The surface of bacterial ACP S-malonyltransferase covered by this antibody Fv combines a helical face with a neighbouring stretch that presents backbone groups and charged side chains. All structures and outcomes here are computed predictions, and none has been confirmed by experiment.

Target sequence: MKGILADNDVQGILTALVSIWLSETWRDLWIELNCSLETFPSLDLPRNASDAVVWEACQNHQIVLITGNRNAESPESLEATIRSLNRPDSLPVFTFSNPKRVLKDRGYANLVAERLLDYLMSVQDYRGTGRIYVP

Starting design: VH: EVQLLESGGGLVQPGGSLRLSCAASGFTISESAMSWVRQAPGKGLEWVSAIKKDRGSTYYADSVKGRFTISRDNSKNTLYLQMNSLRDEDTAVYYCAKAAGYLSGFNLDDWGQGTLVTVSS VL: DIQMTQSPSSLSASVGDRVTITCQASQDINYNLNWYQQRPGKAPKLLIFEAILLLTGVPSRFSGSGSGTDFTFTISSLQPEDIATYYCQQKNDNTLTFGQGTKLEIK

Backbone model:
């Protein structure tokens, strides 16, 4: 993989995790991963792009998509996209189980940061799985 | 070590043309987003143009759209700015800047020394 | 077009002072904001990206905060080498708008 993209509603959460990854504890692993932080503009995505458009753009650029857990959203949009388009070599989508808690609970943020970094370091083992909830 | 070296600035009459070059070393120019940013004497920074990594989508400030063209030559590892129909308000130091290689988007972490363009009769 | 408005346009402070510069976006830009330092006669230098993250090698006295439309850049204890003009820059779209700058002087 070349990088990661946070969906618009979790950009602040990913920024907080990157702050943890830049600490002395994780910095060497984060740098070794050589992972770019993509944005919707960097991938030529309009802010309101559909889930299918975002997912396909991420796959085409070898970017891992990171999303929030939004029960009120149309999970059929992303779930339907994965169901119809996911292949054995497709990169997984990571979804935060509790995105709001990351910003409120330092211990939880550290757990999420550690688990997500571990997933990214071993992302080849998770190609084809579709969606993975973090932690 | 990343180095960016601008050249091609000088004195030009209104309506004239000029091509700026930015020779890059220490990285592969197609793997980073690149930008031109200018600064008129005694004024603030003004974004001029940008080119994205890889497929190289291009973007322009309204003040230069249709007159300026950003491009790159990957075989020479060089960024260009073709400036046509120059106006007095285009007088500025023009900086070439590179986005951070491990950070996507326009996080301009390396800058050249600038090249002065003076548009005067 | 996204407009970036910095405040103040100039500022004078003593060594050791806490300095605060603000930047306001004309629309929600999430965390898509950078802060730059330009020392007299030099090219700009990126200090802070994603509104809050320090670039490697930037002294810890520099910090950024905020999201959405209101952003703050802080120098916790001003040093003589911090004489510069400071700029915010949005990257929420591909047009890279800079604020007008804040000129910081000592004394």

Binder residues are labelled HC (heavy chain) or LC (light chain), and unlabelled residues belong to the target. Numbering is sequential along each chain. Each variant is built on, and compared with, the best design so far, termed the incumbent.

The first variant changes HC lysine 52 to serine and LC asparagine 30 to glycine. The lysine forms a salt bridge with Asp44, hydrogen-bonds to the Pro41 backbone and rests against Ser42, while the asparagine bonds to Gln11 and the Asn8 backbone. Under this variant, interaction with the target is predicted to be disfavoured. No reliable pose emerges, and lost polar contacts at either site could be responsible.

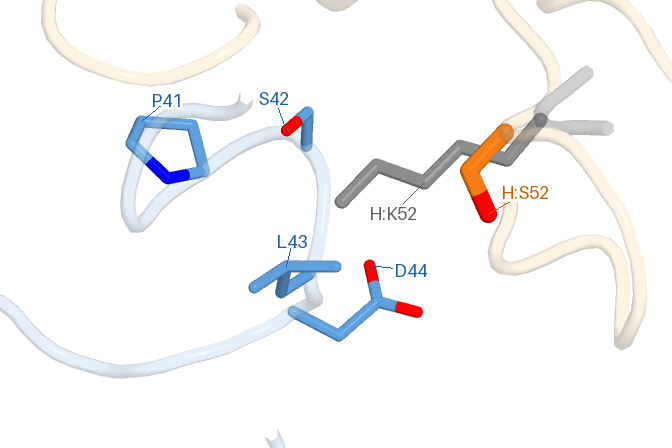
HC lysine 52 to serine beside Pro41, Ser42 and Asp44, with the old side chain gray, the new one orange and target residues blue. In every panel, a dashed line is a polar contact in that particular model; some don't hold up in repeat predictions, and the text doesn't count them.

The second variant changes HC lysine 52 to glycine and LC asparagine 32 to histidine, replacing partners of Asp44 and Gln11, respectively. The pairing is modelled as unfavourable. Its contacts are uncertain, although glycine clearly cannot maintain a salt bridge.

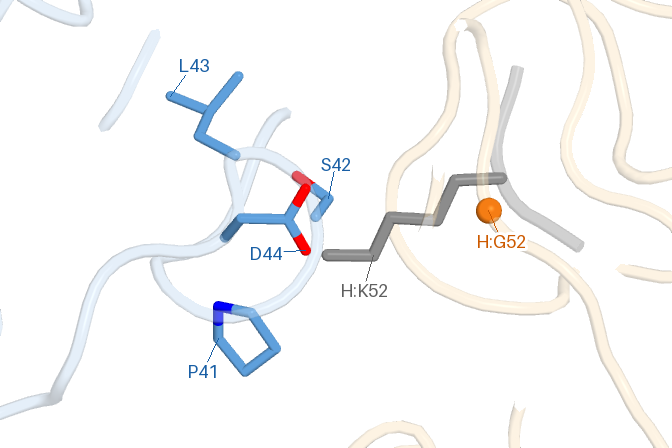
HC lysine 52 to glycine, with Pro41, Ser42 and Asp44.

Changing LC aspartate 93 to threonine alters a residue that only grazes Pro41. With this substitution, the binder's predicted hold tightens, and the variant becomes the incumbent. Threonine contacts Pro41 just as lightly, so the contacts leave the gain unexplained.

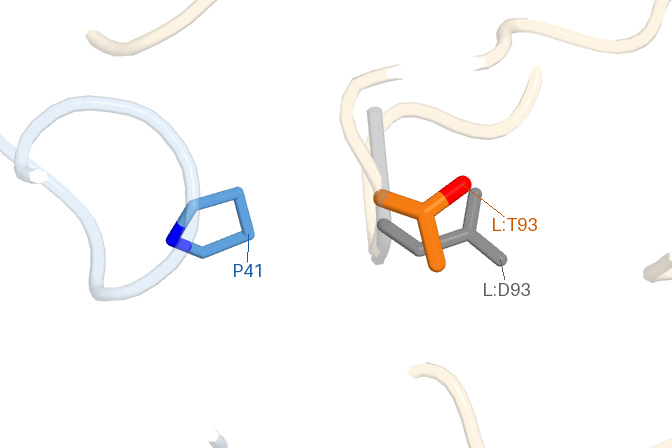
LC aspartate 93 to threonine, with Pro41.

The next substitution is LC aspartate 28 to glutamine. The aspartate engages Arg47 through a salt bridge and a hydrogen bond from its own backbone. What the change produces is much weaker predicted binding. The complex cannot be placed confidently, but the likely cost is the negative charge that complements the arginine.

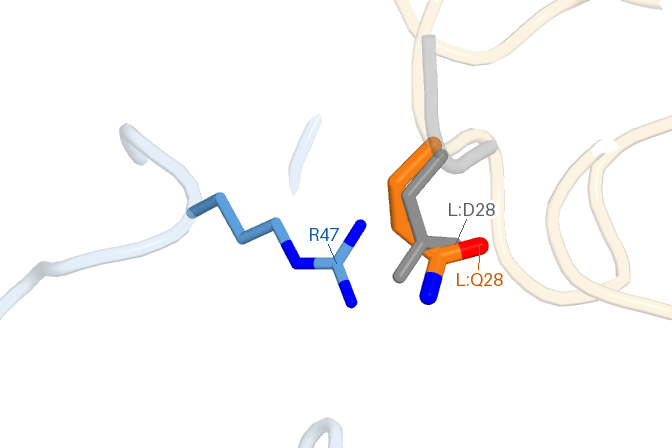
LC aspartate 28 to glutamine near Arg47, with the variant superimposed on the earlier design's pose.

Converting HC tyrosine 59 to phenylalanine affects a residue that hydrogen-bonds to Asp44. Under this variant, interaction is expected to be strongly disfavoured, and no dependable pose results. Because the two residues differ only by a hydroxyl, its bond to the carboxylate appears important.

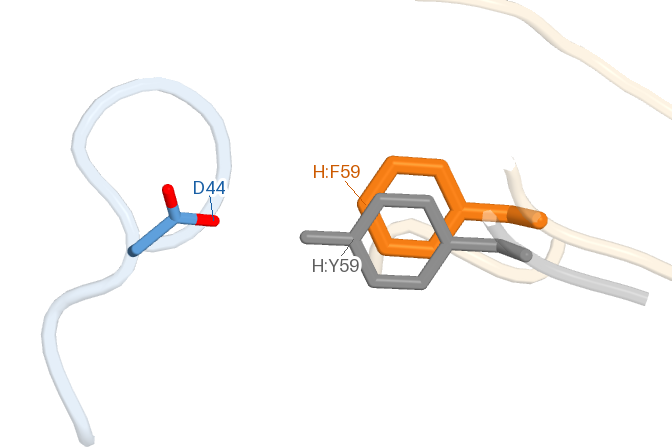
HC tyrosine 59 to phenylalanine, with Asp44.

The sixth variant combines HC glycine 101 to proline with LC asparagine 92 to aspartate. The glycine has no consistent target contact, and the asparagine brushes Pro41. The computed effect is favourable, and both substitutions are carried forward. LC Asp92 forms a salt bridge with Arg47, while HC Pro101 has no regular partner at this stage. The new charge pair may help, as may a stiffer loop, but their contributions cannot be separated.

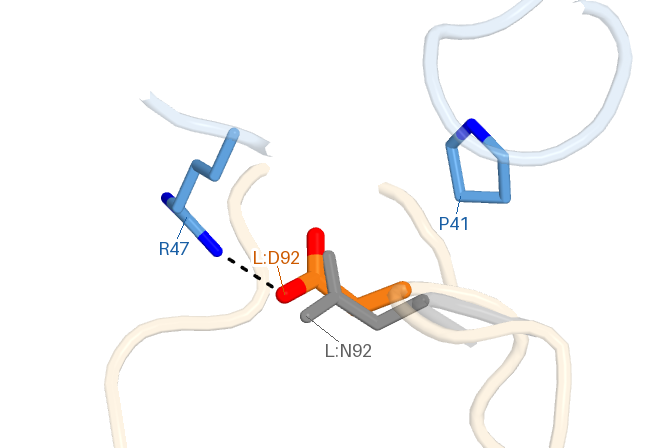
LC asparagine 92 to aspartate, with Pro41 and Arg47.

HC tyrosine 102 to tryptophan is then paired with LC tyrosine 31 to asparagine. The HC tyrosine shares a backbone hydrogen bond with Leu37. The LC tyrosine lies against Gln11 and Gly12, bonding to Gln11 through its own backbone. With these substitutions, the modelled hold loosens sharply, leaving the pose unresolved. Asparagine may cover the helix less well than an aromatic ring, or tryptophan may be too bulky for its site.

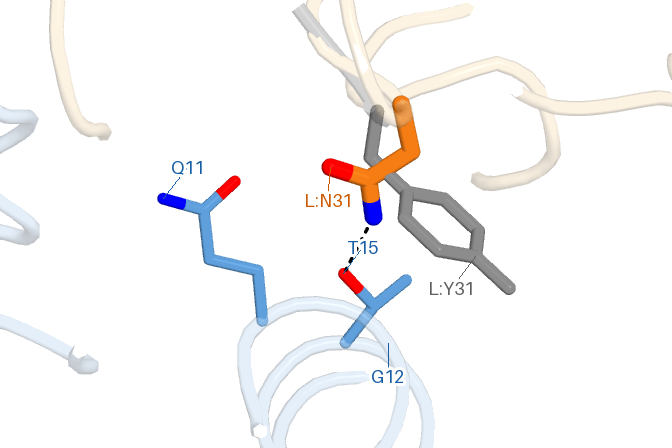
LC tyrosine 31 to asparagine, with Gln11, Gly12 and Thr15.

The eighth variant changes LC asparagine 30 to serine and LC asparagine 94 to aspartate. The former bonds to Gln11 and the Asn8 backbone, while the latter sits against Pro41 and bonds to its backbone. The pair produces far weaker predicted binding, without a trustworthy pose. Serine may be too short to reach both partners, and aspartate lacks the amide that can donate a hydrogen bond to a backbone carbonyl.

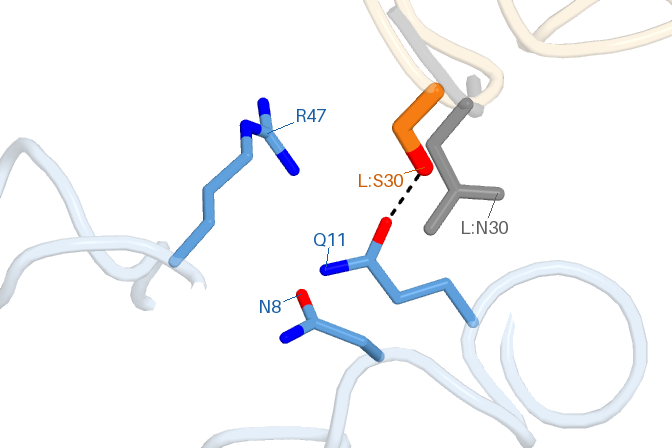
LC asparagine 30 to serine, with Asn8, Gln11 and Arg47.

Next, HC lysine 52 to arginine accompanies LC tyrosine 31 to phenylalanine. In the incumbent, the lysine reaches Asp44 and the backbones of both Pro41 and Ser42, and the tyrosine covers Gln11 and Gly12. Interaction under this variant is predicted to be heavily disfavoured. The new contacts cannot be assigned. Since charge and aromaticity are preserved, the shape of the lysine, the hydroxyl of the tyrosine or both probably matter.

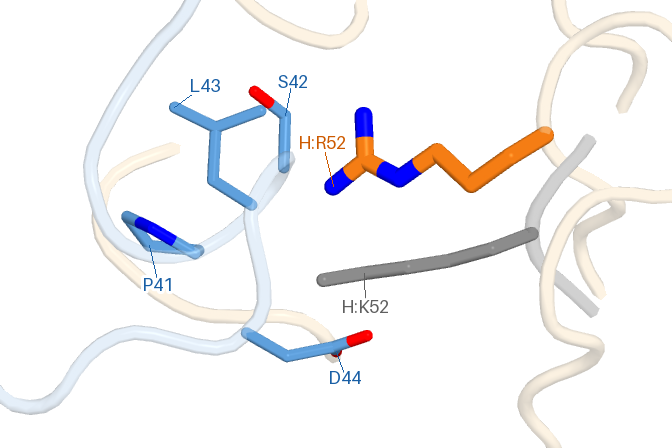
HC lysine 52 to arginine, with Pro41, Ser42 and Asp44.

The tenth variant changes only LC asparagine 32 to histidine, replacing an amide that hydrogen-bonds to Gln11. The modelled effect is highly unfavourable, and the binder finds no well-defined position. The larger ring presumably cannot reproduce the bonding geometry of the amide. This substitution may therefore also contribute to the loss in the second variant.

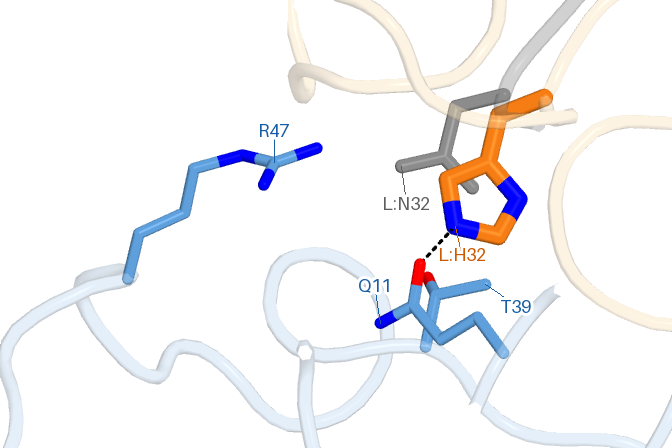
LC asparagine 32 to histidine, with Gln11, Thr39 and Arg47.

Another variant joins HC lysine 52 to valine with LC lysine 91 to arginine. The HC lysine bonds to Pro41, Ser42 and Asp44, whereas the LC lysine only skims Pro41. With this pair, the predicted hold loosens greatly. HC Val52 scarcely reaches Pro41, and LC Arg91 makes glancing contact with Gln11, Thr39 and Pro41. Asp44 acquires a salt bridge from HC Arg55 and a hydrogen bond from HC Ser57. These apparently do not compensate for the lost lysine network, although LC Arg91 may carry its own cost.

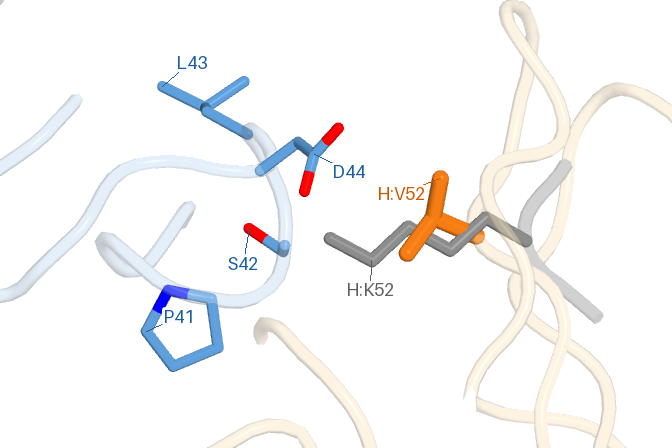
HC lysine 52 to valine, with Pro41, Ser42 and Asp44.

The twelfth variant changes LC asparagine 30 to aspartate and LC isoleucine 52 to valine. The asparagine links Asn8 and Gln11, and the isoleucine leans on Thr15. What results is much weaker computed binding, with no credible pose. Removing a hydrogen-bond donor and shortening a hydrophobic side chain are both plausible causes.

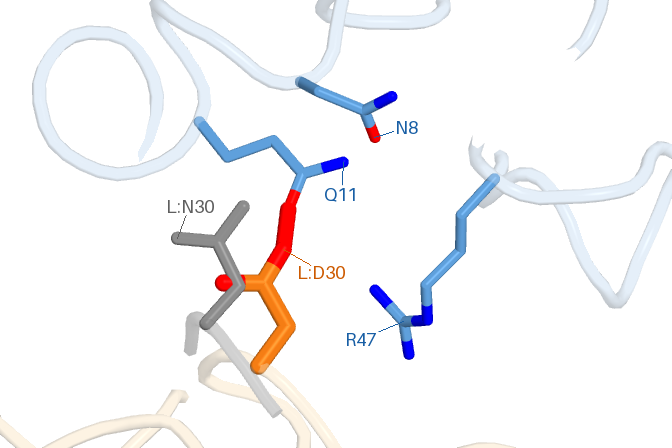
LC asparagine 30 to aspartate, with Asn8, Gln11 and Arg47.

Within the third HC binding loop, HC glycine 105 to proline is combined with HC asparagine 107 to serine. The glycine lightly contacts Ser42, and the asparagine has no persistent target partner. Under this variant, interaction is predicted to be favoured, and both substitutions enter the incumbent. HC Pro105 nestles against Glu38 and Ser42, while HC Ser107 remains unengaged. HC Ser104 gives up its backbone bond to Leu37 and its packing against Glu38. Added surface and rigidity from proline may outweigh these losses, though an effect of HC Ser107 cannot be excluded.

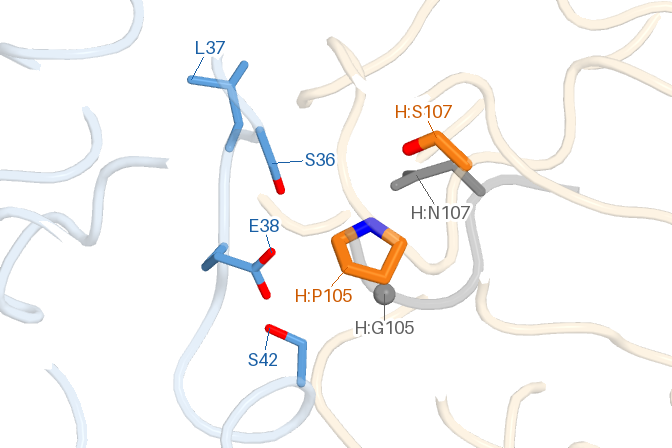
HC glycine 105 to proline and HC asparagine 107 to serine, with Ser36, Leu37, Glu38 and Ser42.

The following variant changes HC glutamate 31 to aspartate and LC lysine 91 to tyrosine. The glutamate makes no sustained target contact, and the lysine grazes Thr39 and Pro41. The combination is modelled as favourable and is retained. LC Tyr91 settles against Thr39, while HC Asp31 gains no partner. HC Leu103 and HC Ser104 form new hydrogen bonds to the Leu37 backbone, LC Glu50 switches its bond from Gln11 to Thr15, and LC Tyr31 loses its backbone bond to Gln11. Aromatic packing is a reasonable explanation, but neither substitution is tested alone.

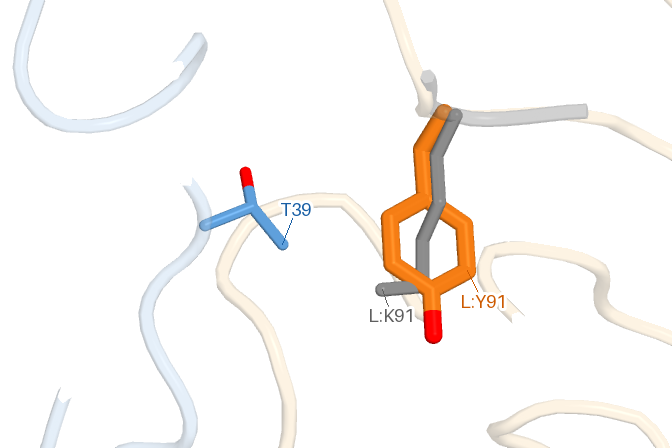
LC lysine 91 to tyrosine, with Thr39.

HC aspartate 54 to asparagine is next coupled with HC phenylalanine 106 to tyrosine. The aspartate forms a salt bridge with Lys2, and the phenylalanine has no stable target contact. With these substitutions, the predicted hold is essentially unchanged, so the incumbent stands. Neither new residue engages the target consistently, suggesting that the Lys2 bridge contributes little, unless the tyrosine offsets its loss.

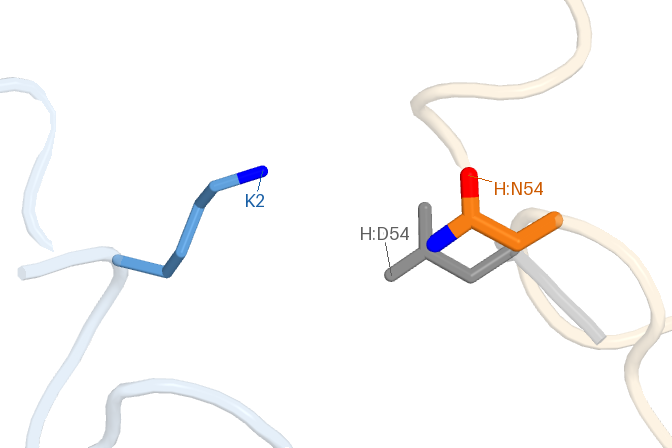
HC aspartate 54 to asparagine, with Lys2.

The best design overall is the fourteenth variant, which carries HC Asp31, HC Pro101, HC Pro105, HC Ser107, LC Tyr91, LC Asp92 and LC Thr93. Its interface is confidently modelled, and its predicted binding is far better than that of the starting design.

Final design: VH: EVQLLESGGGLVQPGGSLRLSCAASGFTISDSAMSWVRQAPGKGLEWVSAIKKDRGSTYYADSVKGRFTISRDNSKNTLYLQMNSLRDEDTAVYYCAKAAPYLSPFSLDDWGQGTLVTVSS VL: DIQMTQSPSSLSASVGDRVTITCQASQDINYNLNWYQQRPGKAPKLLIFEAILLLTGVPSRFSGSGSGTDFTFTISSLQPEDIATYYCQQYDTNTLTFGQGTKLEIK

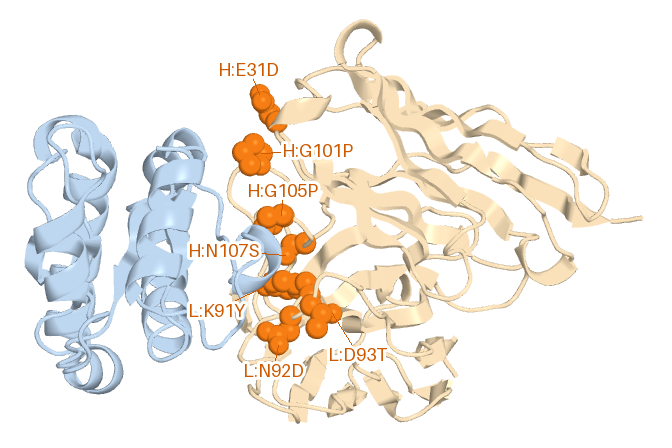
The final complex, with the target pale blue, the binder pale orange and side chains that differ from the start shown as orange spheres.

Against this target, the predictions favour precisely matched polar side chains. Single substitutions give the clearest support to a tyrosine hydroxyl at HC 59 for Asp44, a small amide at LC 32 for Gln11, and aspartate at LC 28 near Arg47, although LC Asp92 supplies that salt bridge in the final model. Threonine is also preferred to aspartate at LC 93. Paired substitutions argue less directly for keeping lysine at HC 52, asparagine at LC 30 and LC 94, and tyrosine at LC 31.

Around these positions, the favoured design places aliphatic side chains at LC 52 and LC 53 on the helix bearing Thr15, an aromatic ring at LC 91 on Thr39, and prolines at HC 101 and HC 105 in a loop that bonds to the backbone of Ser36 and Leu37. Predicted gains come from changing residues that previously make little or no contact. The changes to avoid are those that disturb the partners of Gln11, Asp44 and Arg47, even when they appear conservative.